The target is a DUF6922 domain-containing protein from Echinicola.

Target sequence: MKPIKSNTTYPNLPQRLFWDFDFDKLDWDKSYRTVIERVIERGTKTEWTEMTRYYGKNLIKSTLKNEINYLPKYAIDLVEQNFGLKRTQLKCYKKTQSRHQHWL

Starting nanobody, numbered sequentially: QVQLQESGGGLVQAGGSLRLSCAASGSTDGIGIMGWYRQAPGKEREFVAGILLSGKAKYADSVKGRFTISRDNAKNTVYLQMNSLKPEDTAVYYCAVLAGRFIDFVSTDDEDYHYWGQGTQVTVSS

In silico complex, binder last:
């Protein structure tokens, strides 16, 4: 869990990323996988920073390695640039790579 | 990675025109906003114009009516047509990209942008 700081009750992320939720009732802690995926695919760089402040790099990295099944190519590039991960460490990339190896 | 290459800068007389281009290469499958910023010596970098994939554009007040932004989505290239140039338009012009699908607003906050070009000098002499 992250240490408590000013404005740590919830992340300062905009409703436009979460149009399909009841935004006022969104459980930020239970929904971390969805929030991380949304911010990575649709967020600005400033929103990435806020996500990282709230969840911490370790949770984000673990989620990318183990739980997120799909990211578009541009988002994989941004993940490598911002979190020090190689694409071969990402669940979404390993699934695609496994399929290509299979048909040989 | 997105790499941005600006071109079209140079020296021009006041009242003249220039057309800047910026071509994006690399992972171009999620370019949401393409935009232009400028920085004059001793000043902070400022927003000039930005354009969504849809073609919706936003301009800084100081350039409205004189500058036109456009993009060619097939070439991943953004253009800035600069007319009626003034000496105060002298600056290094930077191309910027905010990556993300379904972006429906033009951010004017340079900290939101993921990728930046090296810049091209525009000099407007009186």
């Amino acid at each position: 869990m992250k240490p408590i700081k000013s404005n740590t009750t919830y992340p300062n992320l905009p409703q436009r990323l979460f149009w399909d939720f009841d935004f006022d009732k969104l459980d930020w802690d239970k929904s971390y996988r969805t929030v991380i995926e949304r911010v990575i695919e649709r967020g600005t760089k400033t929103e990435w920073t806020e996500m990282t402040r709230y969840y911490g790099k370790n949770l984000i990295k673990s989620t990318l390695k183990n739980e997120i099944n799909y990211l578009p190519k541009y988002a994989i590039d941004l993940v490598e640039q911002n979190f020090g991960l190689k694409r071969t460490q990402l669940k979404c990339y390993k699934k695609t790579q496994s399929r290509h190896q299979h048909w040989l | 990675q997105v790499q941005l290459q600006e071109s079209g800068g140079g020296l021009v007389q006041a009242g003249g025109s220039l057309r800047l281009s910026c071509a994006a290469s690399g992972s171009t499958d999620g370019i949401g906003i393409m935009g232009w910023y400028r920085q004059a010596p001793g000043k902070e970098r400022e927003f000039v114009a930005g354009i969504l994939l849809s073609g919706k554009a936003k301009y800084a007040d100081s350039v409205k009516g004189r500058f036109t932004i456009s993009r060619d989505n097939a070439k991943n290239t953004v253009y800035l047509q600069m007319n009626s140039l003034k000496p105060e338009d002298t600056a290094v012009y930077y191309c910027a990209v905010l990556a993300g699908r379904f972006i429906d607003f033009v951010s004017t906050d340079d900290e939101d942008y993921h990728y930046w070009g090296q810049g091209t000098q525009v000099t407007v002499s009186s």

All structures and changes in binding described here are computed predictions, not measurements.

## Candidate 1

The nanobody receives D29->E and D112->Q. In CDR1, D29 packs on target Y74 and hydrogen-bonds to its backbone; in CDR3, D112 hydrogen-bonds to target T44 and T46 and pairs backbones with K45. The swaps leave the predicted hold much looser than that of the starting design, which remains the baseline. No reliable pose emerges. Both side chains lengthen, possibly overshooting short-range hydrogen bonds.

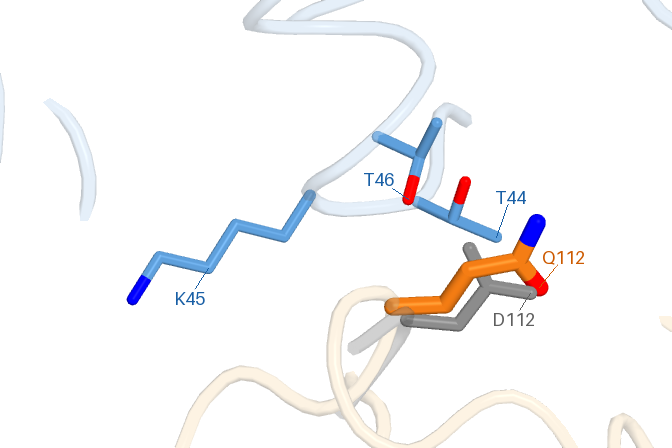
D112->Q beside target T44, K45 and T46, with the old side chain gray, the new orange and target residues blue. These views use one predicted model apiece and draw its polar contacts as dashes; the discussion ignores those that don't recur across predictions.

## Candidate 2

L98->V, F102->Y and F105->S alter CDR3 residues resting on target T44, R42 and R16, respectively. With these applied, predicted binding is reduced, and the baseline stays. V98 and Y102 keep their partners, but S105 has none, and binder Q1 loses its hydrogen bond to target Q81. Removing the ring against R16 is a plausible cost.

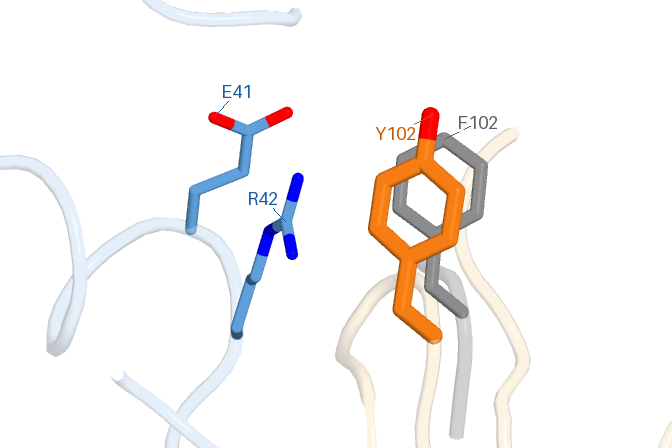
F102->Y near target E41 and R42.

## Candidate 3

D29->E, at the contact with target Y74, accompanies Y115->D. Y115 packs on target L78 and Q81 and hydrogen-bonds to Q81. The modelled interface is far less stable, so neither is kept. The pose is uncertain, but aspartate would put a charge beside hydrophobic L78; E29 may also contribute.

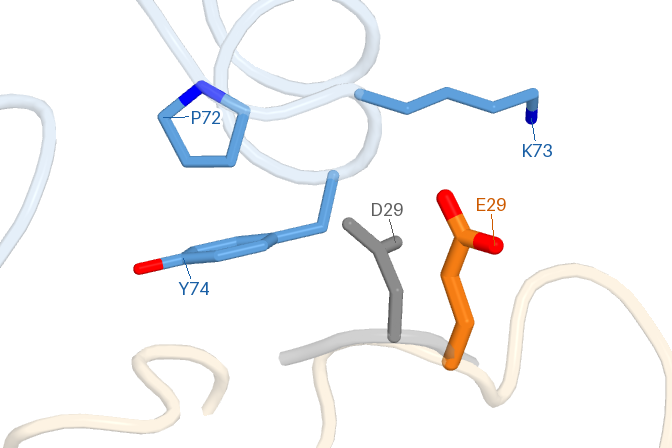
D29->E near target P72, K73 and Y74.

## Candidate 4

The swaps are S27->D and R101->K. S27 hydrogen-bonds to target K73 and D77, while R101 packs on target P72 and Y74 and bonds through its backbone to E41 and Y74. This binder is predicted to bind more weakly and is dropped. D27 forms a salt bridge with K73 but approaches the like charge of D77, and K101 only grazes Y74. Binder D29 also loses Y74, and Q1 its bond to Q81, losses that may outweigh the bridge.

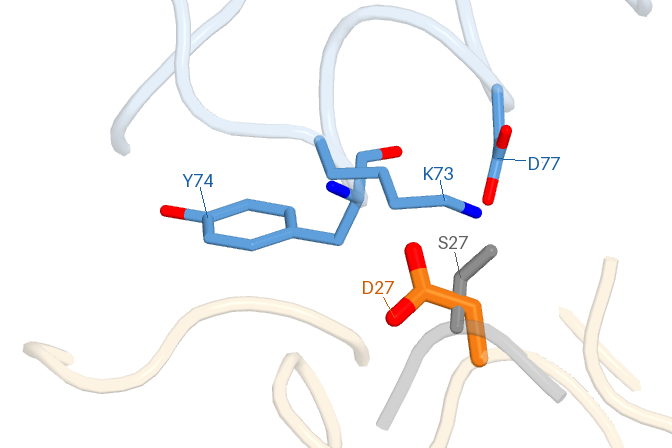
S27->D beside target K73, Y74 and D77.

## Candidate 5

L98->D and F105->L replace the residues packed on target T44 and R16. Should they be made, recognition is expected to deteriorate sharply; the baseline stands. The complex cannot be placed reliably. Aspartate would be costly to bury, and leucine lacks a flat face to lay against arginine.

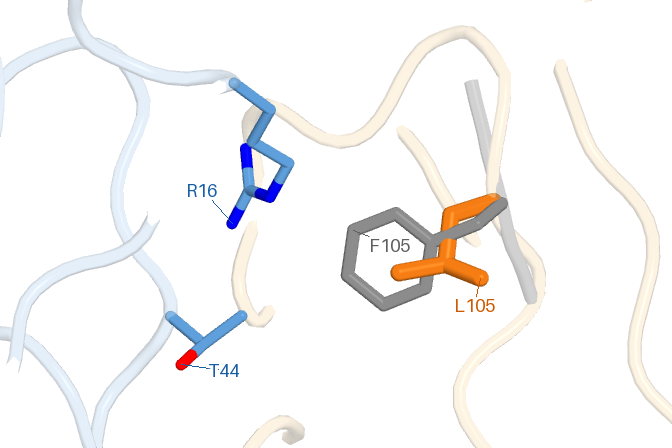
F105->L overlaid on the baseline pose, with target R16 and T44.

## Candidate 6

D29->Y and D112->L change the aspartates bonded to the target's Y74 backbone and its T44 and T46. The computed hold is much looser, and both are discarded. No dependable pose results. Leucine cannot accept hydrogen bonds from threonines, and tyrosine may crowd Y74.

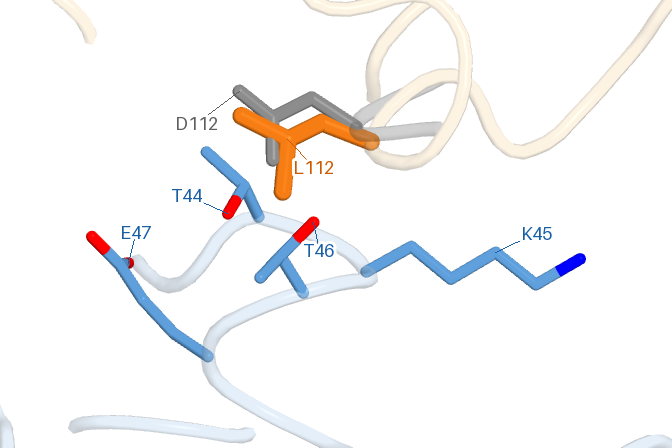
D112->L overlaid on the baseline pose, with target T44, K45, T46 and E47.

## Candidate 7

CDR3 receives A99->M, R101->H and H114->W. A99 skims target G43, Y74 and L78; R101 engages E41, P72 and Y74; H114 packs on T44, K45 and L78. With these applied, predicted binding is enhanced, and this becomes the baseline. M99 packs on target L78, and W114 on K45, W48 and L78. H101 only brushes Y74, and binder Q1, S27 and D29 each lose a hydrogen bond. Fuller hydrophobic packing probably compensates, though no swap is isolated.

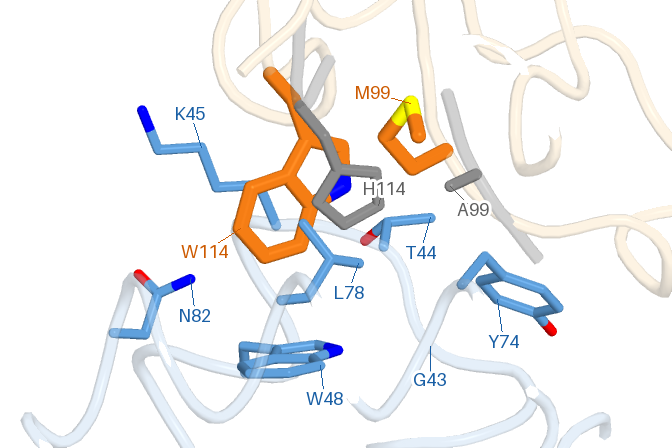
H114->W and A99->M around target K45, W48, Y74 and L78.

## Candidate 8

G100->H and F102->W replace a glycine grazing target Y74 and a ring packed on target E41 and R42. The modelled interface is less stable, so the baseline is unchanged. Both new residues pack on R42, H100 hydrogen-bonds to its backbone, and binder W114 gains target T44. These contacts do not explain the decline; the loop may need glycine's flexibility.

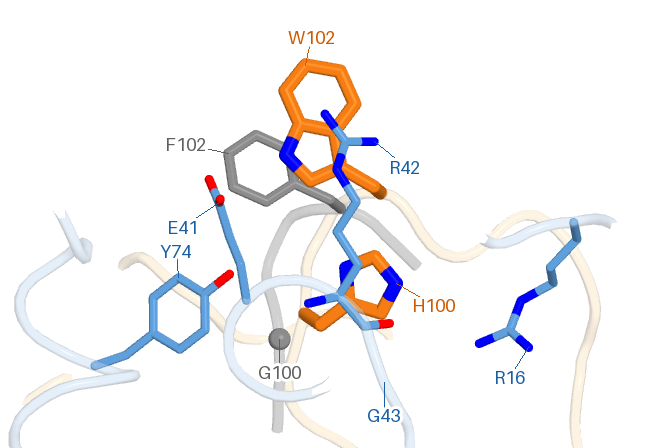
G100->H and F102->W near target R16, E41, R42 and Y74.

## Candidate 9

G100->R and D112->V alter the light contact with target Y74 and the bonds to target T44 and T46. Following these swaps, predicted binding is far weaker, and neither is retained. There is no trustworthy pose. Valine cannot reproduce the side-chain hydrogen bonds, and arginine adds bulk and positive charge near target R42.

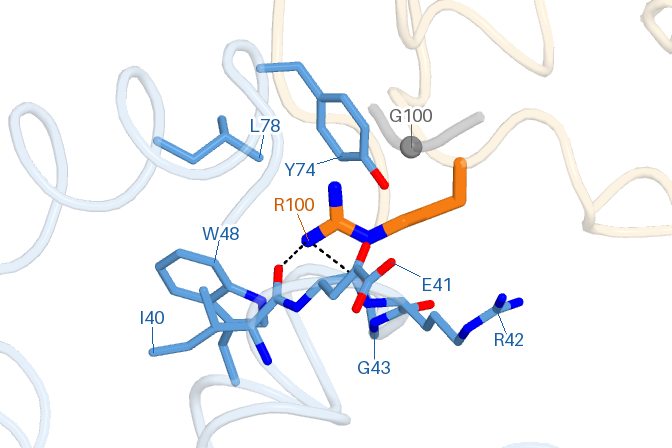
G100->R among target E41, R42, G43 and Y74.

## Candidate 10

F102->H, F105->D and W114->A replace three aromatics, lying respectively on target E41 and R42, on R16, and on K45, W48 and L78. Recognition is expected to deteriorate severely, so the baseline stays. The model finds no settled pose, plausibly because so much nonpolar surface disappears at once.

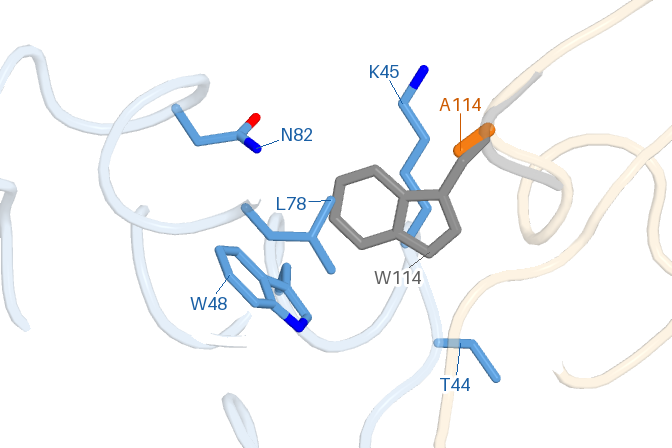
W114->A overlaid on the baseline pose, with target K45, W48, L78 and N82.

## Candidate 11

The swaps are L98->Y, I103->Y and D112->Y. L98 packs on target T44, I103 skims R42 through T44, and D112 bonds to T44 and T46. They leave the predicted hold much looser and are dropped. The pose is unresolved; three tyrosines may crowd this target loop while displacing the aspartate's bonds.

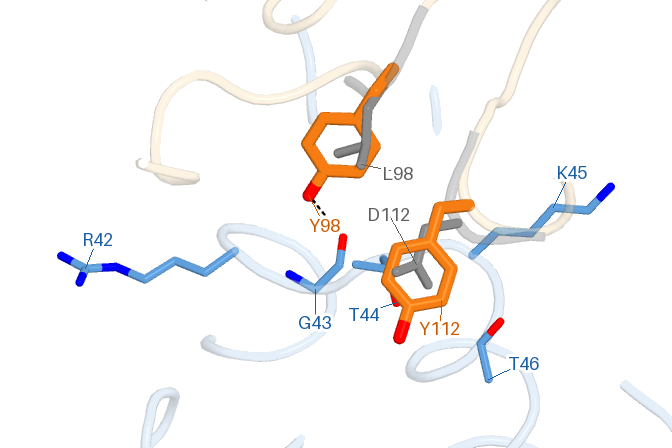
D112->Y and L98->Y along target R42 through T46.

## Candidate 12

G32->A changes a CDR1 residue without steady target contact, and D109->R a CDR3 residue grazing target T46. With both applied, computed binding is enhanced, giving a new baseline. A32 still has no partner and R109 remains peripheral, so contacts do not explain the gain. Loop shape or overall charge may matter.

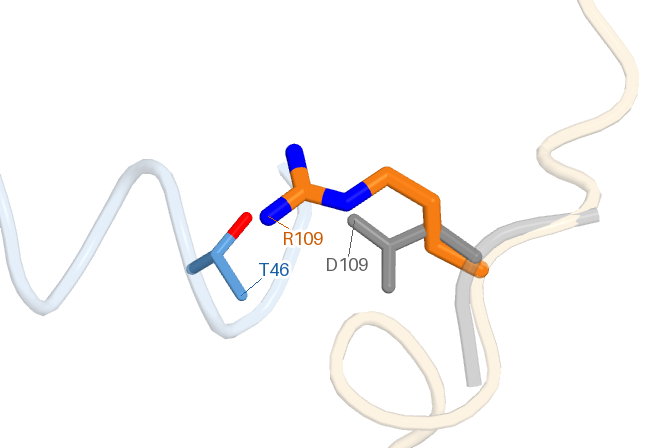
D109->R near target T46.

## Candidate 13

E111->V, D112->N and W114->S come together. E111 packs on target T46, D112 binds T44 through T46, and W114 covers K45, W48, L78 and N82. The predicted interface is far less stable, and the baseline stands. No pose is reliable. Asparagine retains aspartate's shape without its charge, but the simultaneous loss of tryptophan prevents judging it alone.

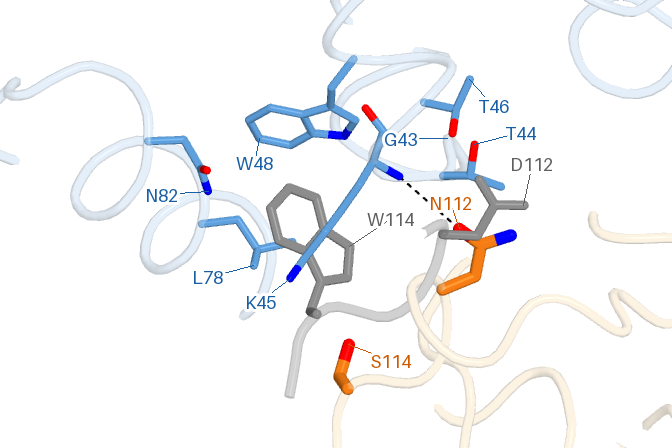
D112->N and W114->S near target T44, T46, W48 and L78.

## Candidate 14

S27->A and Y115->K replace a serine now just brushing target D77 and the tyrosine bonded to target Q81. The binder is predicted to bind much more weakly and is set aside. Its placement is uncertain; flexible, charged lysine probably substitutes poorly for the ring beside target L78.

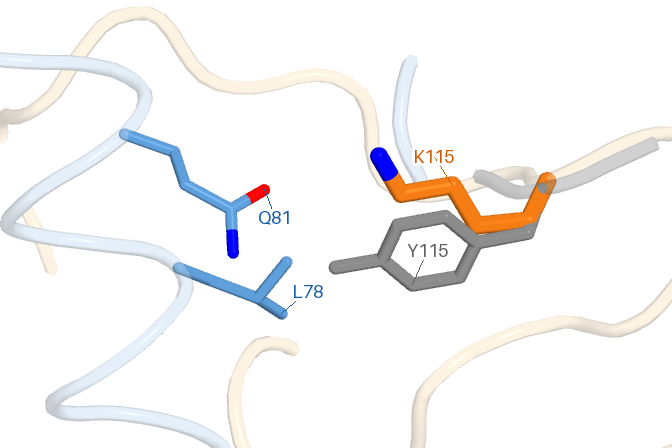
Y115->K overlaid on the baseline pose, with target L78 and Q81.

## Candidate 15

L53->R alters a CDR2 residue with no steady target contact, and F102->G removes a ring packed on target R16, R42 and T44. Should both be made, recognition is expected to improve, and they join the baseline. R53 finds no lasting partner and G102 only grazes R42, so added contact at these positions is not the explanation. Glycine may let CDR3 settle better, or R53 may act indirectly.

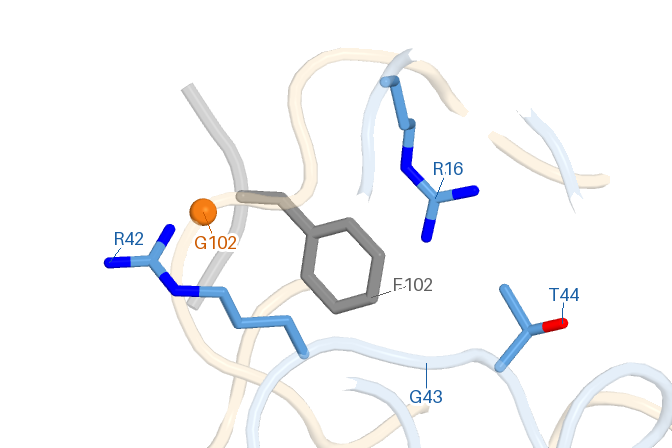
F102->G near target R16, R42, G43 and T44.

## Candidate 16

E111->L and W114->L replace a glutamate skimming target K45 and T46 and the tryptophan on target K45, W48, L78 and N82. The modelled hold is far looser, so neither is kept. The pose shifts, neither leucine makes steady contact, and binder S27 and D112 lose bonds to target D77 and T44. Hydrophobicity alone seems insufficient at position 114 without tryptophan's breadth.

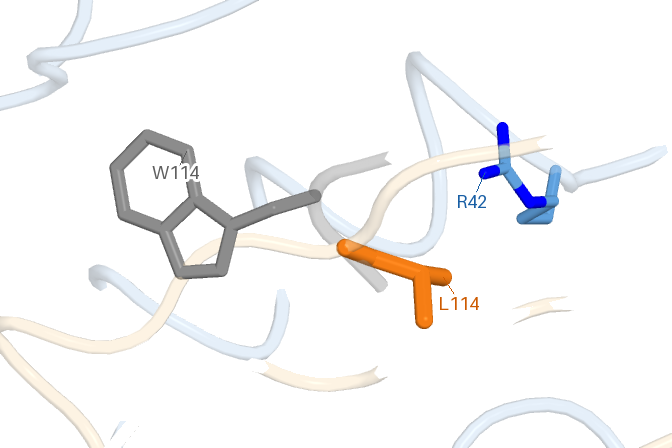
W114->L with the old binder overlaid on the new pose, showing target R42.

## Candidate 17

S27->D is paired with E111->S. Here S27 bonds to target K73 and D77 and packs on Y74, while E111 skims K45 and T46. Predicted binding is roughly maintained, and the baseline is retained. D27 bridges to K73 and bonds to the Y74 backbone, but repulsion from D77 may cancel the benefit. S111 stays peripheral. This suggests that D27 alone may not explain candidate 4's decline.

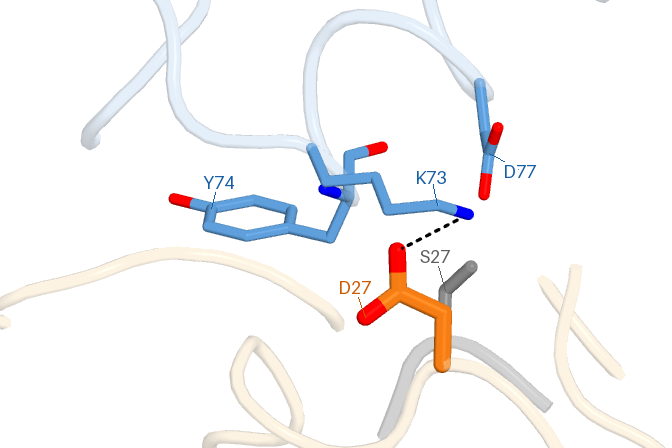
S27->D beside target K73, Y74 and D77.

## Candidate 18

G30->F and G100->I replace two glycines grazing target Y74, with G100 also near E41. The computed interface is less stable, and both are dropped. F30 packs on Y74, I100 on R42 and G43, and binder E111 and D112 gain backbone bonds. However, binder M99 loses target L78 and H101 its hydrogen bonds to E41. Bulk at position 100 may disturb its neighbors.

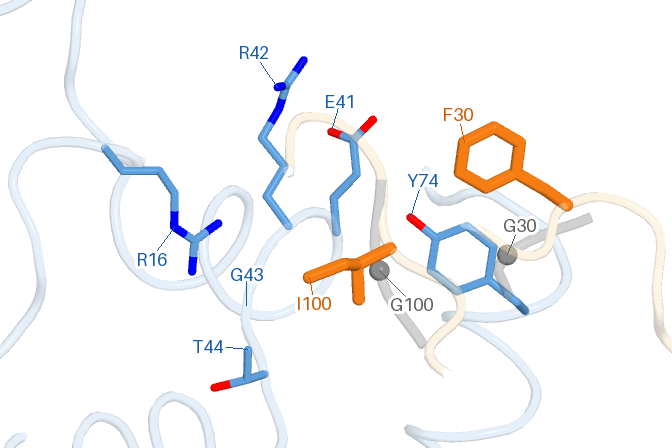
G100->I and G30->F near target E41, R42, G43 and Y74.

## Candidate 19

Y113->S and Y115->R replace one tyrosine brushing target K45 and another engaging target L78 and Q81. Following these swaps, predicted binding is much weaker, and the baseline stays. No credible pose forms. As with aspartate and lysine, a charge at position 115 probably suits L78 poorly.

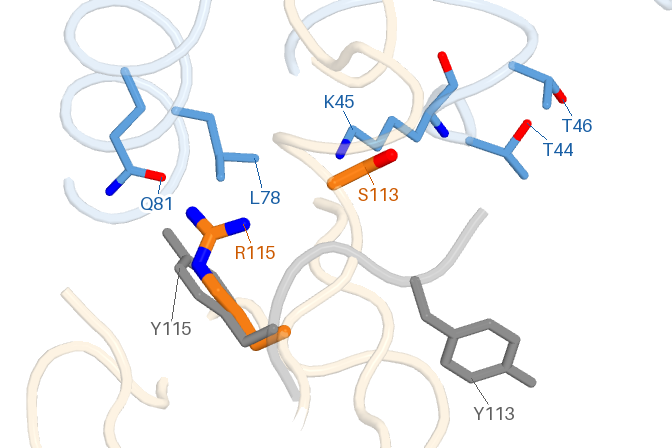
Y115->R and Y113->S overlaid on the baseline pose, with target K45, L78 and Q81.

## Final design

The best design is candidate 15, carrying G32->A, L53->R, A99->M, R101->H, F102->G, D109->R and H114->W. Its interface is modelled confidently, and it is predicted to bind far better than the start.

Final sequence: QVQLQESGGGLVQAGGSLRLSCAASGSTDGIAIMGWYRQAPGKEREFVAGILRSGKAKYADSVKGRFTISRDNAKNTVYLQMNSLKPEDTAVYYCAVLMGHGIDFVSTRDEDYWYWGQGTQVTVSS

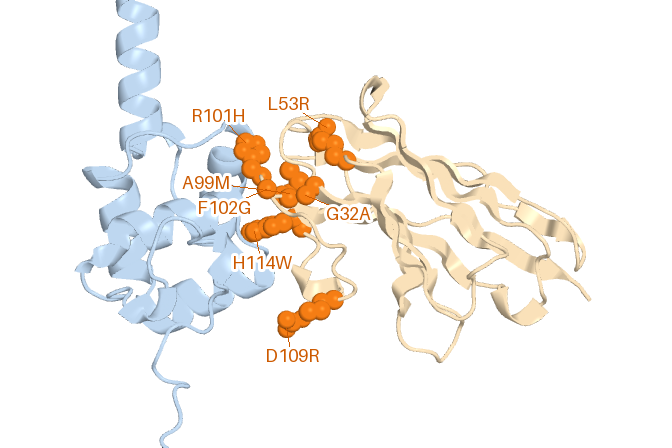
The final complex, with the target pale blue, the binder pale orange and changed side chains as orange spheres.

## What the target favors

The predictions favor an interface carried by CDR3, although swaps always come in groups and individual roles are inferred. Nonpolar packing centers on target L78: binder W114 spans it with K45, W48 and N82, M99 covers it and Y74, and Y115 packs on it while hydrogen-bonding to Q81. Binder F105 supplies a ring against target R16 and T44.

The favored polar partners are binder D112 for target T44 and T46, and H101, which bonds to target E41 and Y74 and packs on P72. At the edge, binder S27 bonds to target K73 and D77, and the Q1 backbone to D77.

The predictions argue against replacing D112, shrinking W114, putting a charge at 115, removing the ring at 105 or adding bulk at G100. Position 102 needs no ring, and extra contacts around target R42 bring no evident benefit.